The binder covers a patch of strands and loops on a YabP/YqfC family sporulation protein from Bacillota, where aromatic and aliphatic side chains lie among lysine and arginine residues. The binder is an antibody Fv, and numbering runs sequentially along each chain shown. Every structure and effect here is a computational prediction, unconfirmed by experiment.

Target: MESLVSALELPQDLCLGAAVITALGCRELTIENHKGILEYGPECIRVLSGMCRIKITGCDLVISYFNREAMKIEGRIREIIYE

Starting design: VH: QVQLVQSGAEVKKPGASVKVSCKASGYFNKYTAINWMRQAPGQGLEWMGWILVKNRETTYADKFQGRVTFTLDTSISTAYMELSRLRSDDTAVYYCARSFQEGGVNSSMKWGQGTLVTVSS VL: DVVMTQSPLSLPVTLGQPASISCRSSQSLLDSDGDSYLHWYLQKPGQSPQLLIYLASYPYWGVPDRFSGSGSGTDFTLKISRVEAEDVGVYYCMQDFQDSLTFGQGTKLEIK

Computed backbone of the complex, before any changes:
């Protein structure tokens, strides 16, 4: 199975299910290829992601969308920390 | 930060029912699932099933189908497990555990402290 | 449903020595994303279970480096490189691949 990865010369992590974080300013964060929620509160959300754990801090944090493939976090985002 | 506090120990006679409560320190969001497990003395962990907050959909392990009922009172952030027609081999510590789930994917669980239910003649 | 089989069920170990626990699933736990939905828990005496390893090989936050997990599909191993006194307890593998959760029988680790 020669993969699309080789044909398109894409980074291995991106094409092999690495987490992809997309921020829209400091108010929205989308995380794709996550491995689930570790902690969830209005000031801190922790997300599992392969070899990384992602800590999001802020206030009024809400997961507005969550399924197997992606999640969207809304609120006033202050920090995104890889742990 | 979320804590799960379960109701106190219970002693029951065979044939009775028991209802164990599990109160969360925060509210149940729509992605929450509440799992129930039990552990007989000196034995391993046994999953009894779960209830989904989003739609109250329940899944019961085959062994408990027909004897167990899971319910939620989201206004007080409390889940309940009721087990009927108790037998002596239902003596166990019963645990609730909160996970985050959508579409069958289950996240890391946060466990309550356990509730001992003793069934004796 | 999915049956999880652990071995050994009793594991006496000398302090400082390695330990290894096996877990076998009756069905593959491998998802299309390349992860196996197999987790390891430790239940210390008098406590609720605590997560050690998730998705076969990823250590949970705060878990000492001496713990490692390996395997894929149906066969999994938890290893402790050097057993310490605080490692006493019962170790469980658990699968959550589909609409059910199943625990292995447990492996009681003791210091001999």
């Amino acid at each position: 199975m020669e993969s699309l990865v080789s044909a398109l010369e894409l980074p291995q992590d991106l094409c092999l299910g690495a987490a992809v974080i997309t921020a829209l300013g400091c108010r929205e964060l989308t995380i794709e290829n996550h491995k689930g929620i570790l902690e969830y509160g209005p000031e801190c959300i922790r997300v599992l992601s392969g070899m990384c754990r992602i800590k999001i801090t802020g206030c009024d944090l809400v997961i507005s969308y969550f399924n197997r493939e992606a999640m969207k976090i809304e609120g006033r985002i202050r920090e995104i920390i890889y742990e | 930060q979320v804590q799960l506090v379960q109701s106190g120990a219970e002693v029951k006679k065979p044939g009775a029912s028991v209802k164990v409560s599990c109160k969360a320190s925060g509210y149940f969001n729509k992605y929450t699932a509440i799992n129930w497990m039990r552990q007989a003395p000196g034995q391993g962990l046994e999953w009894m099933g779960w209830i989904l907050v989003k739609n109250r959909e329940t899944t019961y392990a085959d062994k408990f189908q027909g004897r167990v009922t899971f319910t939620l009172d989201t206004s007080i952030s409390t889940a309940y497990m009721e087990l009927s027609r108790l037998r002596s081999d239902d003596t166990a510590v019963y645990y609730c555990a909160r996970s985050f789930q959508e579409g069958g994917v289950n996240s890391s669980m946060k466990w309550g402290q356990g509730t001992l239910v003793t069934v004796s003649s | 449903d999915v049956v999880m089989t652990q071995s050994p069920l009793s594991l006496p170990v000398t302090l400082g020595q390695p330990a290894s626990i096996s877990c076998r699933s009756s069905q593959s736990l491998l998802d299309s994303d390349g992860d196996s939905y197999l987790h390891w828990y430790l239940q210390k005496p008098g406590q609720s279970p605590q997560l050690l390893i998730y998705l076969a090989s990823y250590p949970y936050w705060g878990v000492p480096d001496r713990f490692s997990g390996s395997g894929s599909g149906t066969d999994f191993t938890l290893k402790i490189s050097r057993v310490e006194a605080e490692d006493v307890g019962v170790y469980y593998c658990m699968q959550d691949f589909q609409d059910s959760l199943t625990f292995g029988q447990g492996t009681k680790l003791e210091i001999k």

At the start, the VH loops lie against target I37, Y40, I63 and F66. VL meets target L38, L48 and the G50–M51 loop, and its CDR-L1 aspartates pair with target K35 and R68. Each candidate is made from the parent, the best design so far, and compared with it.

## Candidate 1: VL Y60→I

VL Y60, in CDR-L2, rests against target L38. With isoleucine there, predicted affinity is about the same, and the parent stays. The new side chain still meets L38, which suggests that a nonpolar surface is enough here, with or without a ring.

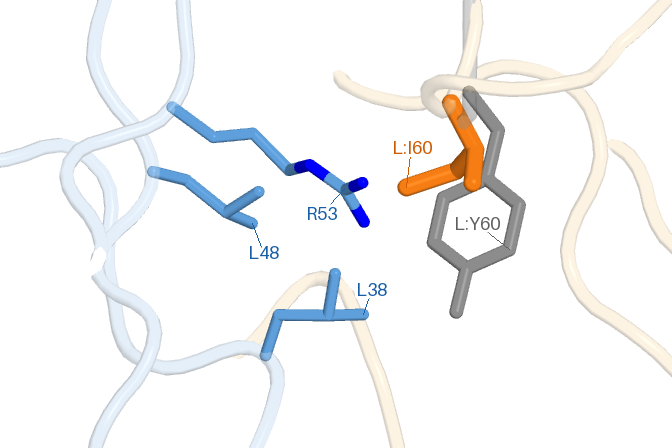
VL Y60→I near target L38, L48 and R53, with the old side chain in gray, the new one in orange and target residues in blue. Dashes in these pictures mark polar contacts in a single prediction; only those that persist from model to model count as bonds in the text.

## Candidate 2: VH E102→Y

VH E102, in CDR-H3, only grazes target F66 and N67. The modelled interaction is essentially unchanged by tyrosine, which is not kept. The ring lies more fully against both residues, while VL D31 loses its salt bridge to target R68. These changes may offset each other, or neither may matter much.

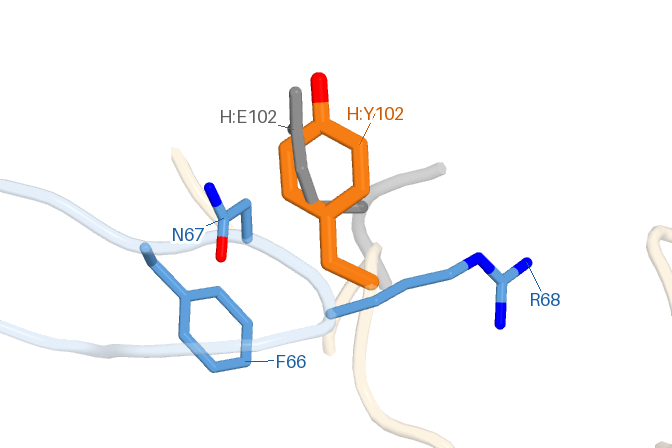
VH E102→Y beside target F66, N67 and R68.

## Candidate 3: VL Y54→D

The framework residue VL Y54 sits against target L48. The aspartate variant is predicted to bind more weakly and is set aside. Its pose is too uncertain for contacts to be read, but a short, charged side chain is probably a poor substitute for a ring covering leucine.

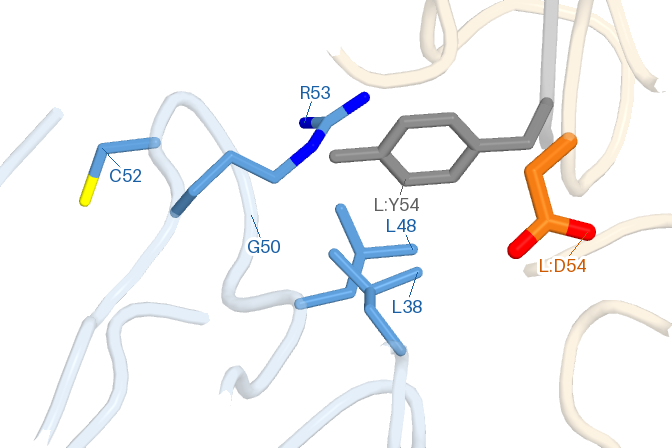
VL Y54→D with target L38, L48, G50 and R53.

## Candidate 4: VH Y31→M

In CDR-H1, VH Y31 touches target I63 and F66 and hydrogen-bonds to the I63 backbone. Methionine leaves predicted affinity about level, so the parent stands. The hydrogen bond is gone, but the flexible chain reaches target I37, Y40, I63 and F66. Nonpolar contact plausibly makes up for the loss.

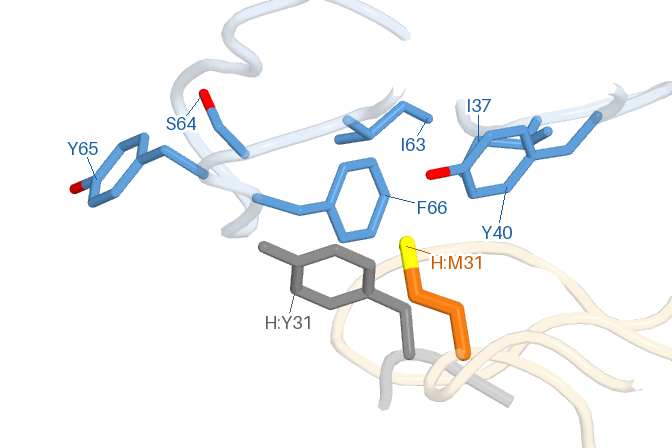
VH Y31→M among target I37, Y40, I63 and F66.

## Candidate 5: VL Y58→L

VL Y58, in CDR-L2, lies over target G50 and M51. Leucine is predicted to destabilize the complex, and tyrosine is retained. No reliable placement emerges for this variant. A flat ring may cover the exposed backbone around a glycine better than a branched side chain can.

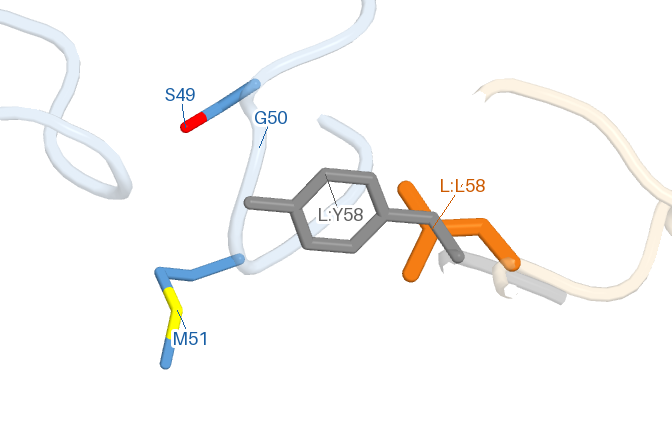
VL Y58→L beside target S49, G50 and M51.

## Candidate 6: VH Y31→N

Asparagine replaces VH Y31, the ring that contacts target I63 and F66 and bonds to the I63 backbone. This candidate is expected to be a weaker binder and is dropped. Its contacts cannot be assigned with confidence. Since methionine is tolerated, the likely problem is that a small polar amide leaves the hydrophobic patch poorly covered.

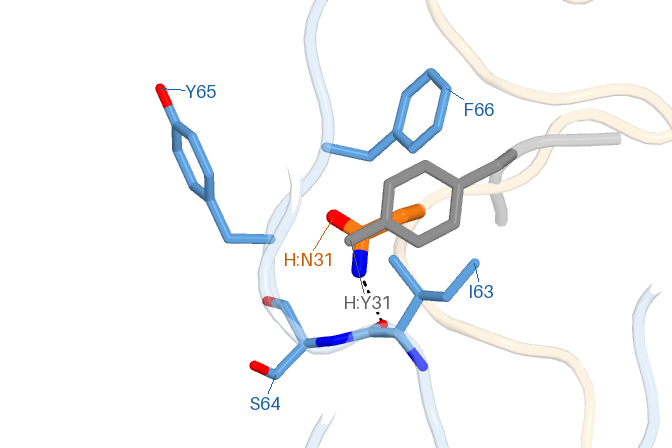
VH Y31→N near target I63, S64, Y65 and F66.

## Candidate 7: VH Q101→R

VH Q101, in CDR-H3, makes only glancing contact with target F66. Predicted affinity increases with arginine, and this candidate becomes the parent. The arginine has no consistent partner on the target, and VL Y58 loses touch with target M51, so the contacts do not explain the gain.

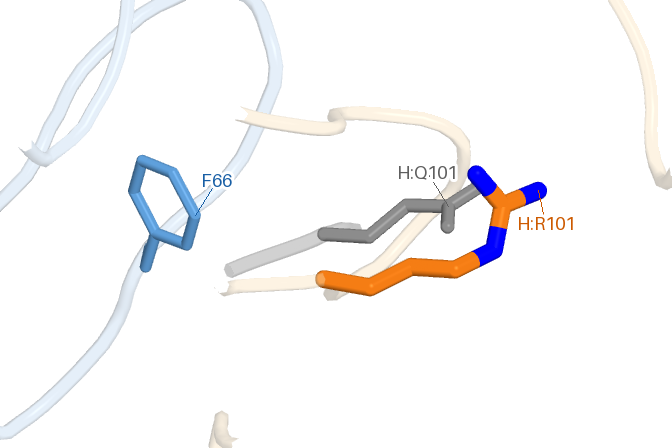
VH Q101→R with target F66.

## Candidate 8: VL D31→N

VL D31, in CDR-L1, forms a salt bridge with target R68. Swapping it for the neutral amide has little effect on the modelled interaction, and the parent is unchanged. Asparagine just brushes R68. The charge pair seems to contribute little, as is common where water competes for both partners.

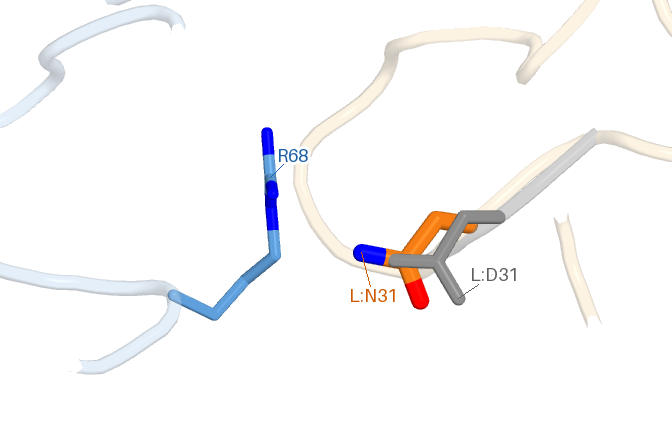
VL D31→N beside target R68.

## Candidate 9: VL Y54→N

In the current parent, VL Y54 contacts target K35 and L48 and hydrogen-bonds to the backbone of target G50. With asparagine the modelled interaction gets much weaker, so tyrosine stays. There is no dependable pose to inspect. Both aspartate and neutral asparagine fare poorly here, which points to loss of the long aromatic side chain more than to charge.

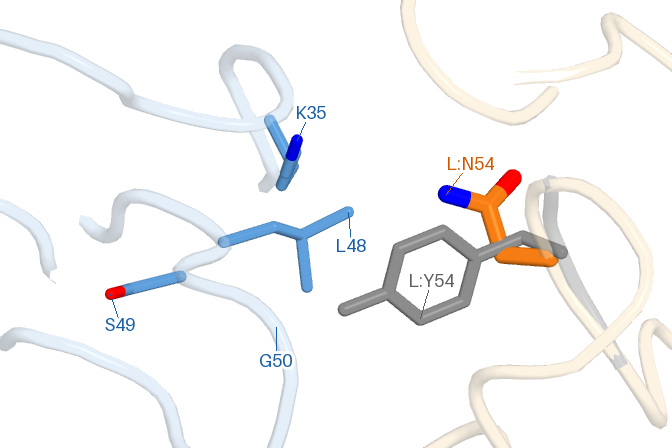
VL Y54→N laid onto the parent's pose, with target K35, L48, S49 and G50.

## Candidate 10: VH T32→Y

VH T32, in CDR-H1, has no persistent contact with the target. The tyrosine variant is predicted to bind much more tightly and becomes the parent, carrying VH R101 with it.

The new ring meets target Y40, and the pose shifts. VH Q1 now reaches target E39, while VH V2 lies against Y40 and forms a backbone-to-backbone hydrogen bond with it. VH N29 and VH Y31 give up contact with Y40, and the latter also loses its bond to the target I63 backbone. The gain probably reflects both the aromatic pairing and the newly engaged VH N-terminus.

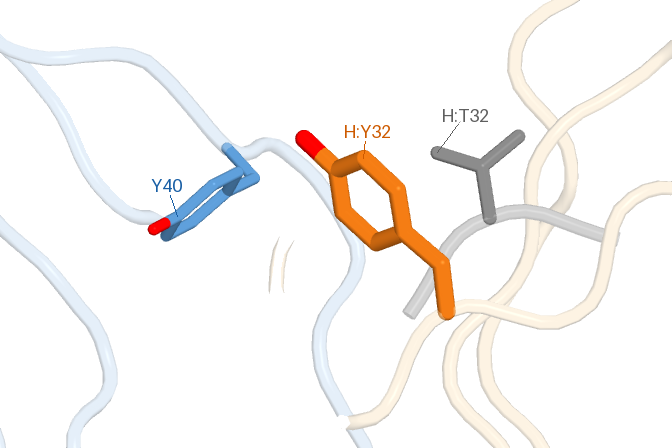
VH T32→Y beside target Y40.

## Candidate 11: VL D31→T

VL D31 now has only marginal contact with target R68. Threonine makes no appreciable difference to predicted affinity and is not adopted. It finds no lasting target contact. Together with the asparagine result, this suggests that the position does not need an acid.

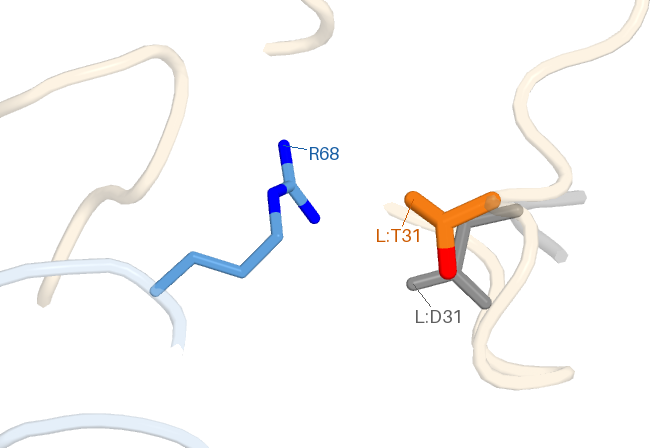
VL D31→T with target R68.

## Candidate 12: VH F100→L

VH F100, in CDR-H3, nestles among target I37, Y40, I63 and F66. Predicted affinity decreases sharply with leucine, and the parent stands. Leucine keeps the other partners but no longer reaches I37. VH V2 also loses its hold on target Y40, although VH R98 gains contact there. The full phenyl ring is probably needed to fill this hydrophobic site and support the surrounding pose.

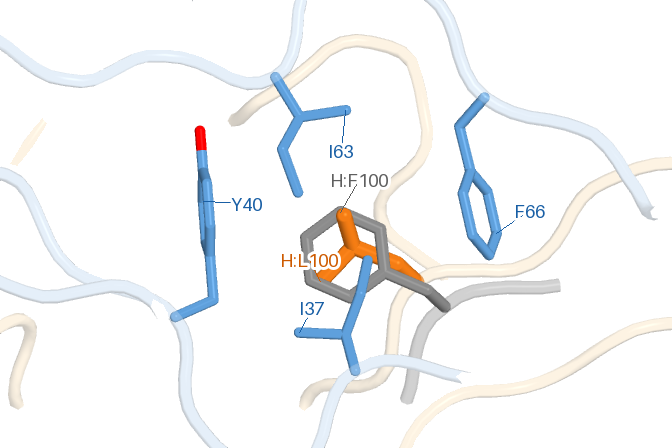
VH F100→L among target I37, Y40, I63 and F66.

## Candidate 13: VH S108→N

VH S108, in CDR-H3, hydrogen-bonds to the backbones of target I37 and L38 and sits against L38. Asparagine is predicted to destabilize the complex and is not kept. The L38 contacts survive, but the backbone-to-backbone bond with I37 goes, as do VL contacts with target K35 and E83. The larger side chain may prevent a close approach to the target backbone.

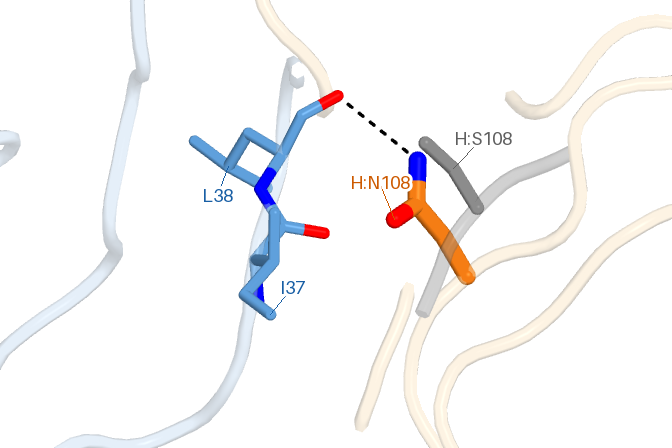
VH S108→N beside target I37 and L38.

## Candidate 14: VH R101→F

VH R101 only skims target F66 in this parent. The phenylalanine variant is expected to be a stronger binder, and it becomes the parent, with VH Y32 retained.

The ring also scarcely reaches F66. Elsewhere, VH N29 regains contact with target Y40, and VL D33 loses a salt bridge to target R68. Direct contact again offers little explanation. Because side chains as different as arginine and phenylalanine both help, an indirect effect on the shape of CDR-H3 is possible.

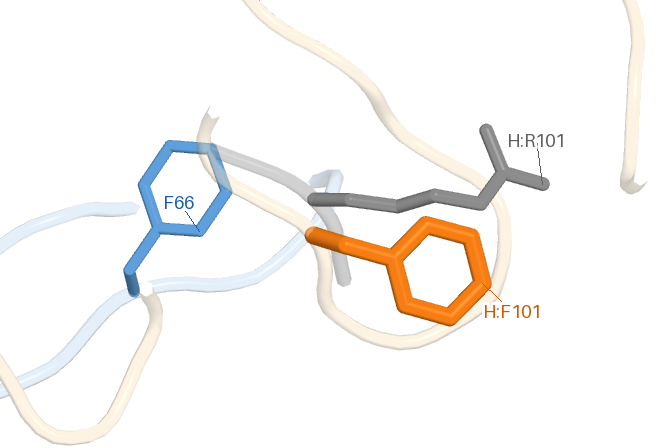
VH R101→F with target F66.

## Candidate 15: VH Y31→W

VH Y31 now rests on target Y65 and F66. With tryptophan, the design is predicted to bind far more weakly, so tyrosine remains. The indole adds contact with target I63 and S64, including a hydrogen bond to the S64 backbone. However, VH V2 comes away from target Y40, and VH E102 from target F66. The bulkier ring seems to win local contacts at the expense of the wider fit.

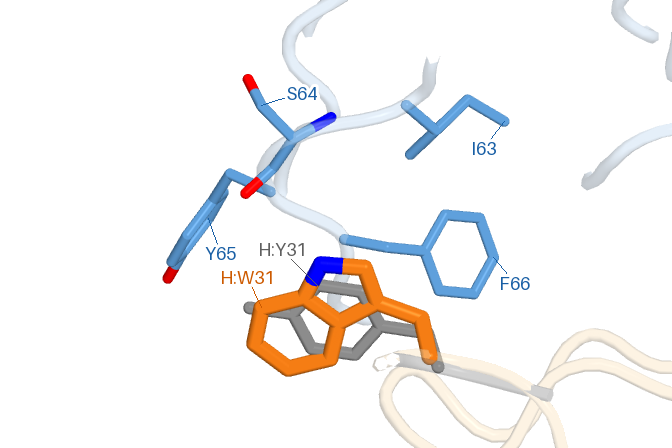
VH Y31→W along target I63, S64, Y65 and F66.

## Candidate 16: VL L55→Q

VL L55, in CDR-L2, leans on target K35. The modelled interaction gets weaker with glutamine, which is discarded. A hydrogen bond to the K35 backbone replaces the packing. Lysine has a long hydrocarbon stem, and covering it may be worth more than a polar bond whose partners must first shed water.

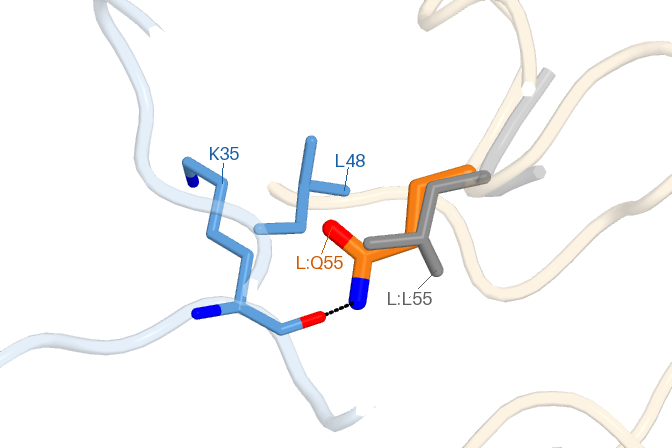
VL L55→Q near target K35 and L48.

## Candidate 17: VH E102→D

In this parent, VH E102 lies against target F66 and N67. Shortening it to aspartate decreases predicted affinity, and glutamate stays. The charge and the partners are the same, so the contacts give no clear cause. Tyrosine is tolerated in an earlier parent, which hints that reach matters more here than charge.

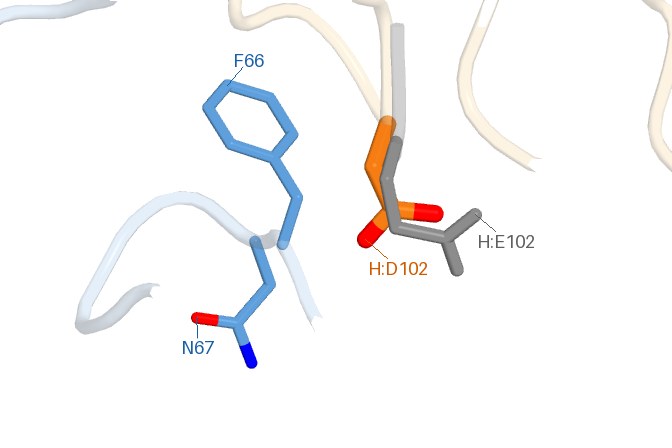
VH E102→D beside target F66 and N67.

## Candidate 18: VH S108→P

Proline replaces VH S108, which touches target L38 and bonds to the backbones of target I37 and L38. This candidate is expected to be a much weaker binder and is not carried forward. Proline makes no sustained target contact. Nearby, VH V105 and VH M109 pick up target K35 and L38 respectively, while VH V2 and VH E102 lose contacts. With no hydroxyl, no backbone NH and a constrained ring, proline probably both removes the bonds and reshapes the loop.

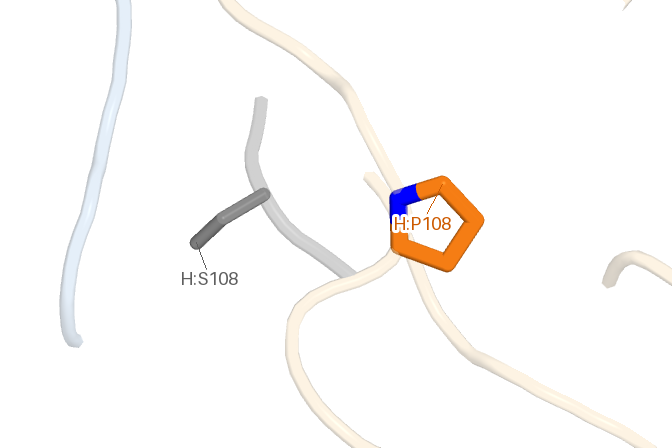
VH S108→P with the parent laid onto the new pose, and no target residue near enough to draw.

## The final design and what the predictions favor

Candidate 14 is the best design overall. It differs from the start by VH T32→Y + VH Q101→F, the latter reached by way of arginine. It is predicted to bind much more tightly than the start, and its interface is modelled with confidence.

Final design: VH: QVQLVQSGAEVKKPGASVKVSCKASGYFNKYYAINWMRQAPGQGLEWMGWILVKNRETTYADKFQGRVTFTLDTSISTAYMELSRLRSDDTAVYYCARSFFEGGVNSSMKWGQGTLVTVSS VL: DVVMTQSPLSLPVTLGQPASISCRSSQSLLDSDGDSYLHWYLQKPGQSPQLLIYLASYPYWGVPDRFSGSGSGTDFTLKISRVEAEDVGVYYCMQDFQDSLTFGQGTKLEIK

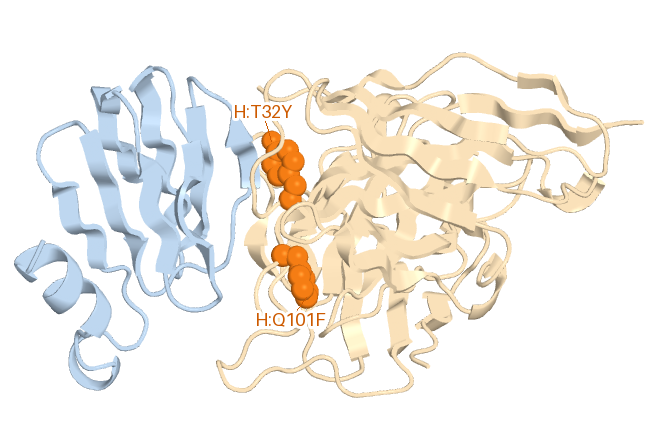
The whole final complex, with the target in pale blue, the binder in pale orange and the side chains that differ from the start as orange spheres.

The predictions favor aromatic cover for the hydrophobic patch formed by target I37, Y40, I63 and F66. VH F100 spans this patch, and VH Y32 meets Y40 in a pose that also lets VH V2 bond to the target backbone. VH 31 suits tyrosine or methionine. Phenylalanine is the best residue tried at VH 101, although it hardly contacts the target. VH 108 favors a small serine that can hydrogen-bond to the backbone of target I37 and L38, and VH 102 appears to need more reach than aspartate offers.

On VL, the predictions favor tyrosines at 54 and 58 and leucine at 55, covering the surface around target K35 and L48. VL 60 accepts either tyrosine or isoleucine, and the charge at VL 31 appears dispensable.

The substitutions to avoid are short polar residues at VL 54 or VH 31, leucine in place of the rings at VH 100 or VL 58, glutamine at VL 55, and asparagine or proline at VH 108. Tryptophan at VH 31 is also disfavored: on this target, added bulk seems to raise predicted affinity only where the rest of the interface can accommodate it.